# Shaping a nanobody against a Flavobacterium KTSC domain-containing protein

A lone tryptophan, set in a helix, marked the binding site on this KTSC domain-containing protein from Flavobacterium. The site continued across tyrosine-rich strands to a loop carrying both positive and negative charges.

Target sequence: MKLFEFLKLTEEEQYTATWKKGAYVDLYLKDNIAIELYTINNFYVEIYYERYTTERLYKKTFKQGELLDKYLDRIHLKTNPNI

Starting nanobody sequence: EVQLVESGGGLVQPGGSLTLSCAASGFTFSNYKMAWYRQAPGKKRELVAGVWISGSTNYMDSVKGRFTISRDNAKNSVYLQMNSLRAEDTAVYYCAAGEGPGLLGYYDYWGQGTLVTVSS

Here is the predicted structure of the unmutated complex.
Amino acid sequence: MKLFEFLKLTEEEQYTATWKKGAYVDLYLKDNIAIELYTINNFYVEIYYERYTTERLYKKTFKQGELLDKYLDRIHLKTNPNI
Amino acid sequence: EVQLVESGGGLVQPGGSLTLSCAASGFTFSNYKMAWYRQAPGKKRELVAGVWISGSTNYMDSVKGRFTISRDNAKNSVYLQMNSLRAEDTAVYYCAAGEGPGLLGYYDYWGQGTLVTVSS
């Protein structure tokens, strides 16, 4: 699925595509926020949750850039998650 | 029909231990991530611990070092060993199962819950 196809999906369909078809990359925890990073083909999706309830808050979609900085040091020392 | 059936809840004194079990049926257990959530009266449900398909685990800070989640794919079961129990651990504990590689937020199936009461 290419980014432009993903963006044409409804909000709920975008979450479902990410959860079911995305490749999990990493988990980032800060204060009361938990962020899961996924890849879909050639782009990234971050899903933001309330850390303790795991209530879904929002998501961000991006191809690359500074938003990945918080993951880079941790990624260098780990294998990719299995699917 | 998918079913998740929790057991092992009960009344325990502070500092005590309990083991919760969740028996799963109606799906290919080894393809699902599993989690324990809990809900105290008047509070929102919160994640306690999760176990991925790989067997890797994650814990909320408040239970880390006291609780251990495990899975047995041969028995289609997930367990929560709870040690050093405190009054704030009093809640209904729910087993949850979900597809997908992430640990948070998306669980397709939920059990009916088992009550744990920690009281003097």
């Amino acid at each position: 699925m290419k980014l432009f196809e993903f963006l044409k999906l409804t909000e709920e369909e975008q979450y479902t595509a990410t959860w079911k078809k995305g490749a999990y990359v990493d988990l980032y925890l800060k204060d009361n926020i938990a962020i899961e990073l996924y890849t879909i083909n050639n782009f990234y999706v971050e899903i933001y949750y309330e850390r303790y309830t795991t209530e879904r808050l929002y998501k961000k979609t991006f191809k690359q850039g500074e938003l990945l900085d918080k993951y880079l040091d941790r990624i260098h020392l780990k294998t990719n998650p299995n699917i | 029909e998918v079913q998740l059936v929790e057991s092992g809840g009960g009344l325990v004194q502070p500092g005590g231990s309990l083991t919760l079990s969740c028996a799963a049926s109606g799906f290919t257990f080894s393809n699902y991530k599993m989690a324990w959530y809990r809900q105290a009266p008047g509070k929102k449900r919160e994640l306690v611990a999760g176990v991925w398909i790989s067997g890797s685990t994650n814990y909320m800070d408040s239970v880390k070092g006291r609780f251990t989640i495990s899975r047995d794919n041969a028995k289609n079961s997930v367990y929560l060993q709870m040690n050093s129990l405190r009054a704030e651990d009093t809640a209904v504990y729910y087993c949850a199962a979900g597809e997908g590689p992430g640990l948070l937020g998306y669980y397709d199936y939920w059990g009916q819950g088992t009550l744990v009461t920690v009281s003097s």

Each variant was made from the running best, and residues are numbered sequentially along each chain rather than by an antibody scheme. All structures and binding effects were computed, not measured, and may be mistaken.

## 1. Tyr106→Pro

Due to Tyr106→Pro in CDR3, the predicted interaction was reinforced. Tyrosine had rested against the target's helical Trp19 and Lys20, whereas proline touched only Trp19. Proline's ring suits an aromatic face and restricts the backbone, which may have steadied the loop. The substitution was carried forward.

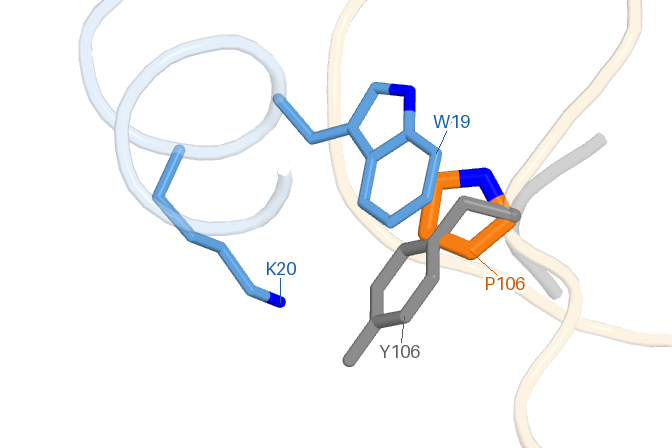
Tyr106→Pro beside target Trp19 and Lys20, with the old side chain gray, the new one orange and target residues blue. In every panel, a dashed line is a polar contact in that particular model; the description keeps to bonds found in a majority of the models.

## 2. Glu99→Trp

What Glu99→Trp in CDR3 did to predicted binding was leave it about as it was. A salt bridge to target Lys20 gave way to packing against Trp19 and Lys20, and binder Pro101 also reached Trp19. Gains and losses may have cancelled, and Glu99 stayed.

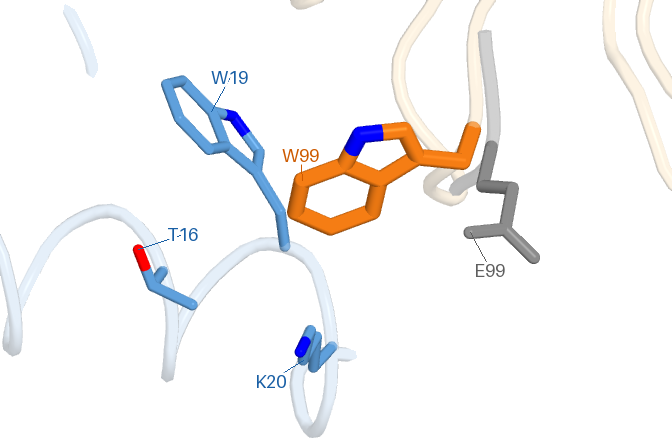
Glu99→Trp with target Thr16, Trp19 and Lys20.

## 3. Pro101→Met

When edited by Pro101→Met in CDR3, the binder was expected to hold the target about as strongly. Proline had met target Tyr24 and Tyr38, while methionine met only Tyr24. The contacts did not explain why that loss cost so little. Pro101 remained.

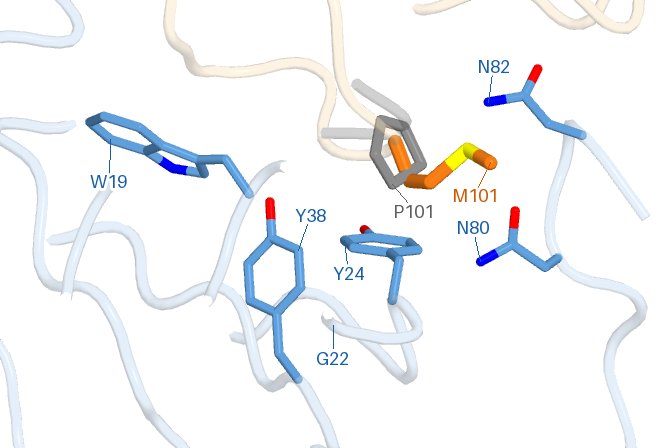
Pro101→Met with target Trp19, Tyr24 and Tyr38.

## 4. Leu104→Tyr

In this binder, Leu104→Tyr in CDR3 boosted predicted binding. Leucine had nestled among target Leu27, Ala34, Glu36, Tyr49 and Thr54, with its backbone hydrogen-bonded to Glu36. Tyrosine preserved all of this, added packing against Arg51 and hydrogen-bonded to that residue's backbone. Its ring probably supplied the same nonpolar cover while its hydroxyl reached a new polar partner. This variant became the running best.

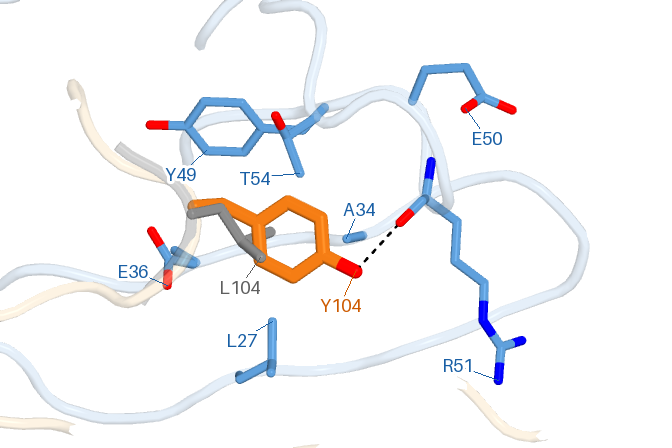
Leu104→Tyr among target Leu27, Ala34, Glu36, Tyr49, Arg51 and Thr54.

## 5. Tyr104→Glu

As for Tyr104→Glu, the binder was predicted to hold the target far more loosely. No reliable bound arrangement emerged, so glutamate's contacts could not be read. Replacing a well-packed ring with a negative charge near target Glu36 was a plausible cause. Tyr104 was retained.

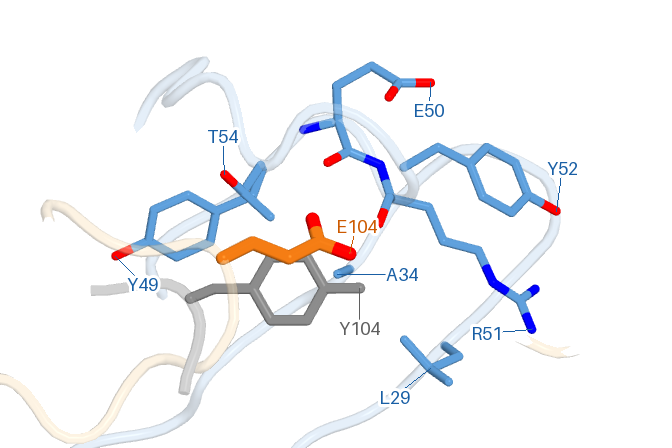
Tyr104→Glu laid onto the earlier design's pose, with target Leu29, Ala34, Tyr49, Arg51 and Thr54.

## 6. Glu99→Lys

After Glu99→Lys, the modelled interaction was essentially undisturbed. The salt bridge to target Lys20 disappeared, and lysine found no lasting partner. Tolerance of a reversed charge suggested that the bridge contributed little, as is common for ion pairs exposed to water. The running best was unchanged.

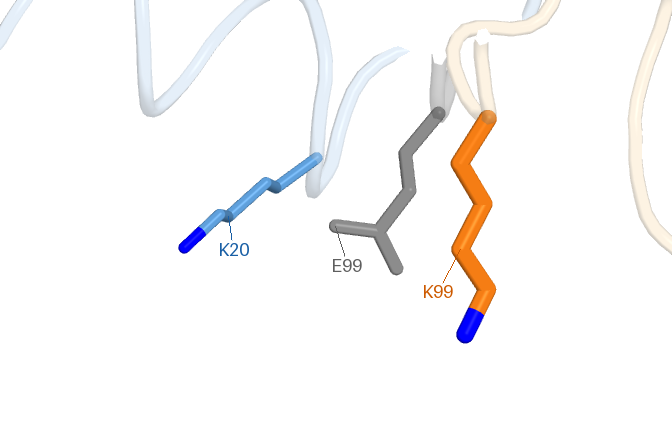
Glu99→Lys beside target Lys20.

## 7. Trp52→Ile

What Trp52→Ile in the binder's CDR2 did to computed binding was strengthen it. Both side chains leaned on target Tyr24, so the contacts alone did not explain the gain. A compact hydrophobic group may have fitted beside that ring more easily than a bulky indole. Ile52 joined the running best.

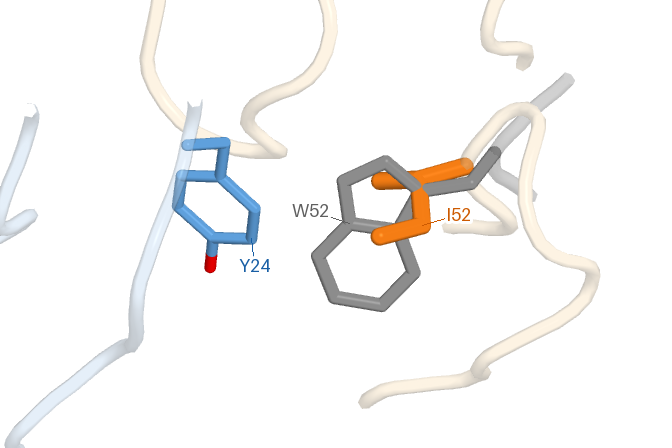
Trp52→Ile beside target Tyr24.

## 8. Gly102→Tyr

Once edited by Gly102→Tyr in CDR3, the nanobody was expected to bind less strongly. Glycine had only grazed target Tyr24, Glu36 and Tyr38, while tyrosine pressed against Tyr24, Leu27 and Glu36. The added packing perhaps came at the expense of a loop shape that glycine adopts easily. Gly102 stayed.

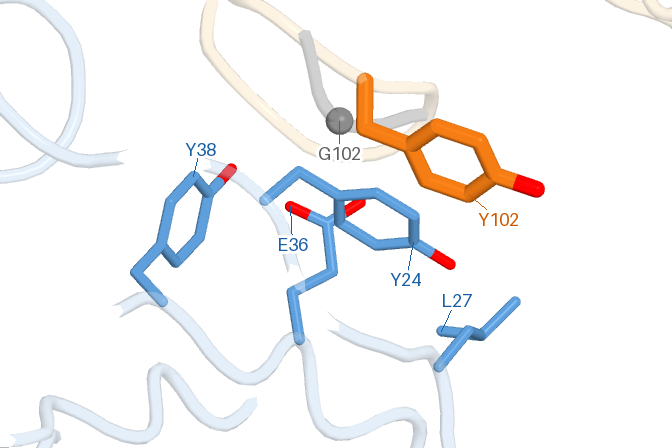
Gly102→Tyr with target Tyr24, Leu27, Glu36 and Tyr38.

## 9. Leu103→Lys

In this binder, Leu103→Lys in CDR3 reduced predicted binding. Both residues made the same backbone hydrogen bond to target Glu36, leaving the decline unexplained by contacts. A charged side chain may have been ill suited to the neighbourhood of target Leu27. Leucine was kept.

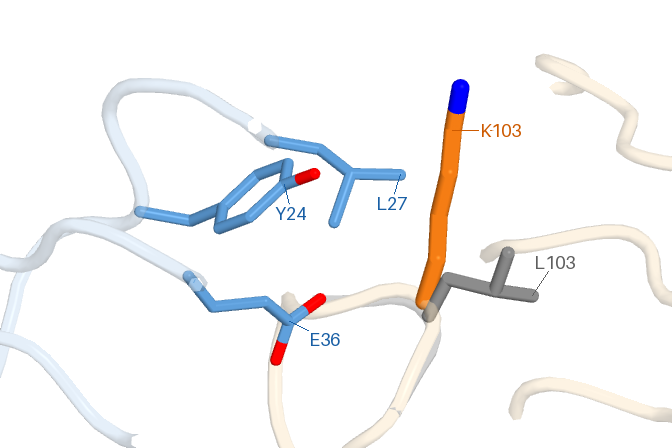
Leu103→Lys with target Tyr24, Leu27 and Glu36.

## 10. Pro106→Val

With Pro106→Val, the modelled binder held the target more loosely. Valine still lay against target Trp19, as proline had. The difference may therefore have come from losing proline's backbone constraint. The substitution was dropped.

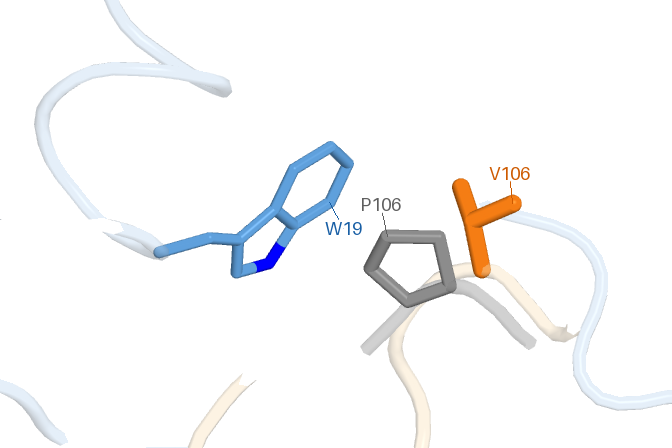
Pro106→Val beside target Trp19.

## 11. Leu103→Asn

Due to Leu103→Asn, the predicted interaction was undermined. The backbone hydrogen bond to target Glu36 again survived. Taken with lysine, this neutral amide suggested that polarity in general was unwelcome here. Leu103 remained.

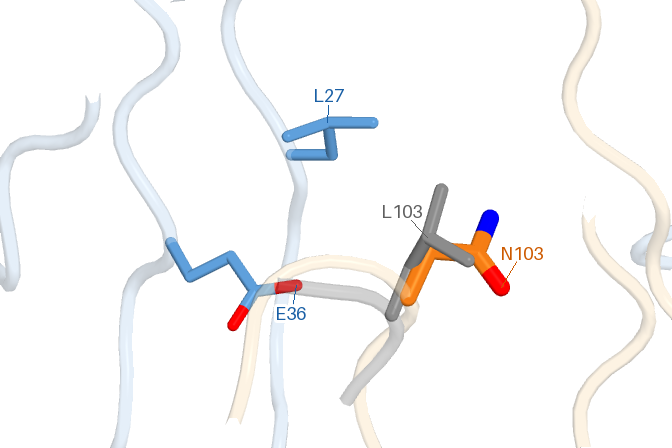
Leu103→Asn with target Leu27 and Glu36.

## 12. Glu99→Asp

The computed effect of Glu99→Asp was to leave binding much as it was. Although one carbon shorter, aspartate maintained the salt bridge to target Lys20, so exact reach seemed unimportant. The running best kept glutamate.

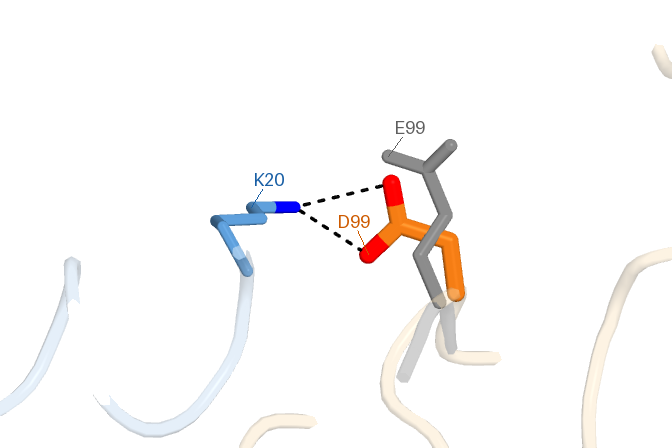
Glu99→Asp beside target Lys20.

## 13. Glu99→Tyr

When edited by Glu99→Tyr, the nanobody was predicted to bind about as strongly. Tyrosine gave up the salt bridge and merely brushed target Lys20. Acidic, basic and aromatic residues had now performed alike, implying that this position bore little load. The substitution was not adopted.

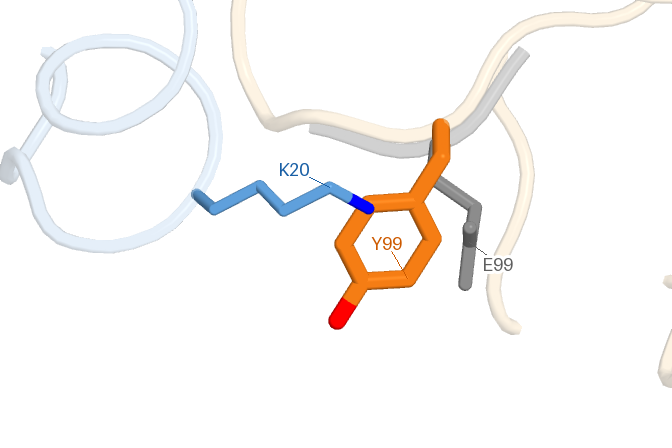
Glu99→Tyr beside target Lys20.

## 14. Gly102→Val

In this binder, Gly102→Val sharply reduced modelled binding. Valine packed against target Tyr24 and Glu36, which glycine had only skimmed. However, binder Pro101 lost target Tyr24 and Tyr38, and binder Glu46 lost target Tyr52. Branching close to the backbone may have distorted the loop more than tyrosine did. Glycine was retained.

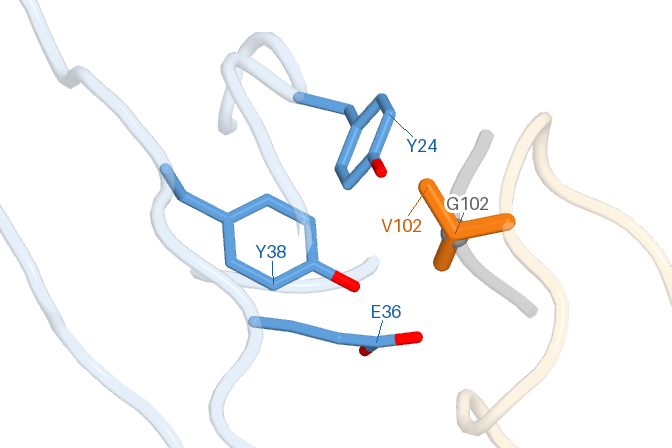
Gly102→Val with target Tyr24, Glu36 and Tyr38.

## 15. Leu103→Pro

As for Leu103→Pro, the variant was expected to bind much like the running best. Proline, which lacks a backbone NH, lost the hydrogen bond to target Glu36, but binder Gly105 formed one instead. Proline also settled against target Tyr24 and Leu27. These gains apparently offset the loss, and Leu103 stayed.

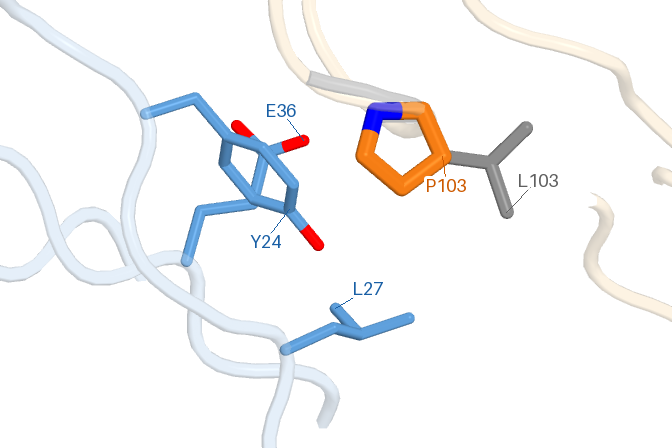
Leu103→Pro with target Tyr24, Leu27 and Glu36.

## 16. Pro106→Phe

Due to Pro106→Phe, the computed interaction was severely undermined. Contact with target Trp19 persisted, and binder Asp108 even gained a salt bridge to target Lys20, so the contacts did not account for the drop. Proline had now outperformed tyrosine, valine and phenylalanine, consistent with a role in shaping the loop, and it was kept.

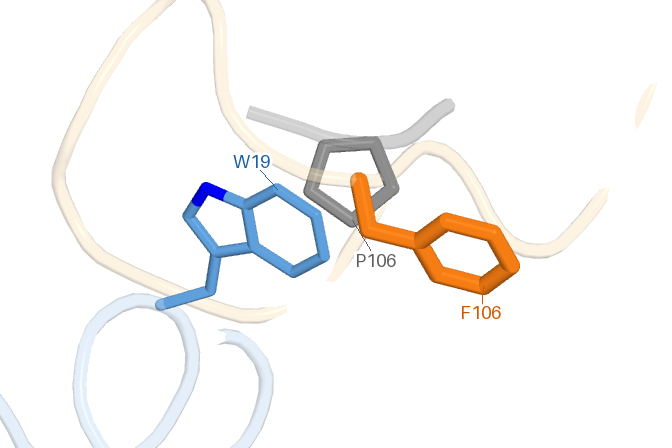
Pro106→Phe beside target Trp19.

## 17. Tyr104→Val

What Tyr104→Val did to predicted binding was weaken it greatly. Valine retained the backbone hydrogen bond to target Glu36 and packing with Glu36, Tyr49 and Thr54. It lost Leu27, Leu29, Ala34 and Arg51, all touched by tyrosine in the running best, along with the hydrogen bond to Arg51. It was probably too short to span this patch and was set aside.

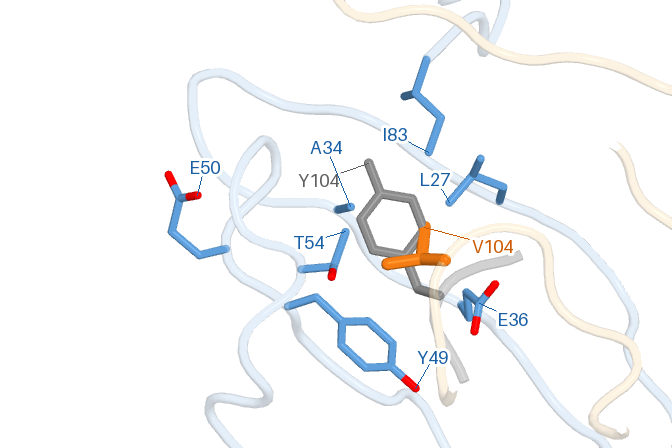
Tyr104→Val among target Leu27, Ala34, Glu36, Tyr49 and Thr54.

## 18. Tyr104→Gly

Once edited by Tyr104→Gly, the nanobody was expected to bind far less strongly. It could not be placed on the target with confidence. Removing the side chain presumably sacrificed tyrosine's broad packing and loosened the loop. The running best stood.

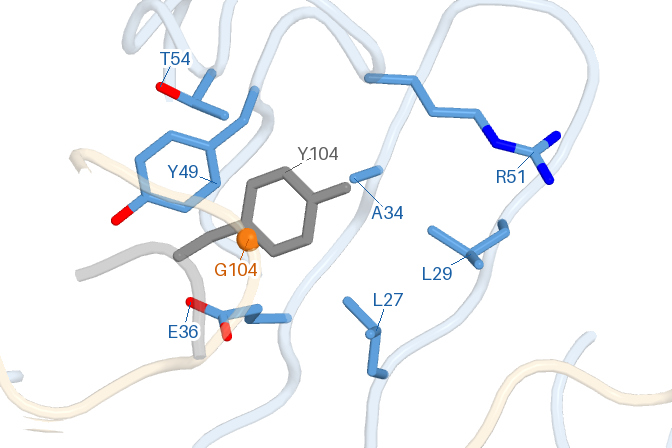
Tyr104→Gly with target Leu27, Leu29, Glu36, Tyr49 and Arg51.

## 19. Tyr104→Ala

In this binder, Tyr104→Ala greatly reduced predicted binding. Alanine kept only the backbone hydrogen bond to target Glu36 and packing with Glu36 and Tyr49, and the nanobody shifted. Binder Tyr37 lost target Thr54, binder Lys44 slid from target Thr53 to Tyr52, and binder Asn58 picked up target Asp26 and Leu27. Tyr104 thus appeared to hold the wider interface in register, and it was retained.

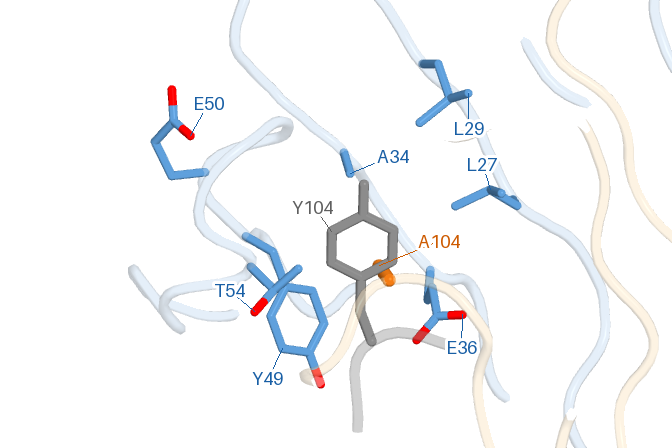
Tyr104→Ala among target Leu27, Leu29, Ala34, Glu36, Tyr49 and Thr54.

## The final design

The overall best was variant 7, which combined Tyr106→Pro, Leu104→Tyr and Trp52→Ile. It was predicted to bind far better than the start, although confidence in its modelled interface was moderate.

Final sequence: EVQLVESGGGLVQPGGSLTLSCAASGFTFSNYKMAWYRQAPGKKRELVAGVIISGSTNYMDSVKGRFTISRDNAKNSVYLQMNSLRAEDTAVYYCAAGEGPGLYGPYDYWGQGTLVTVSS

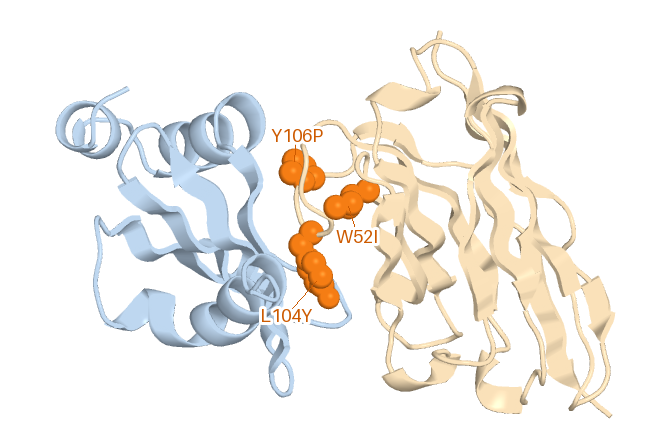
The final complex, with the target pale blue, the binder pale orange and the side chains that differ from the start as orange spheres.

## What this target wants from a binder

Above all, the predictions favored tyrosine at binder position 104, large enough to cover the target's strands around Leu27 and Tyr49 and able to hydrogen-bond to the Arg51 backbone. Around it they favored glycine at 102, a nonpolar residue at 103, and proline at 106 against target Trp19, with the CDR3 backbone hydrogen-bonded to target Glu36. At binder position 52, isoleucine was preferred to tryptophan against target Tyr24.

The binder's framework residues Tyr37, Lys44, Glu46, Leu47 and Asp61 held the target loop from Arg51 to Thr54, but their preferences went untested. Binder position 99 tolerated every replacement tried, and 101 accepted methionine. The predictions argued against small or acidic residues at 104, bulky or branched ones at 102, polar ones at 103, and valine or aromatic rings at 106, even where a substitution added contacts.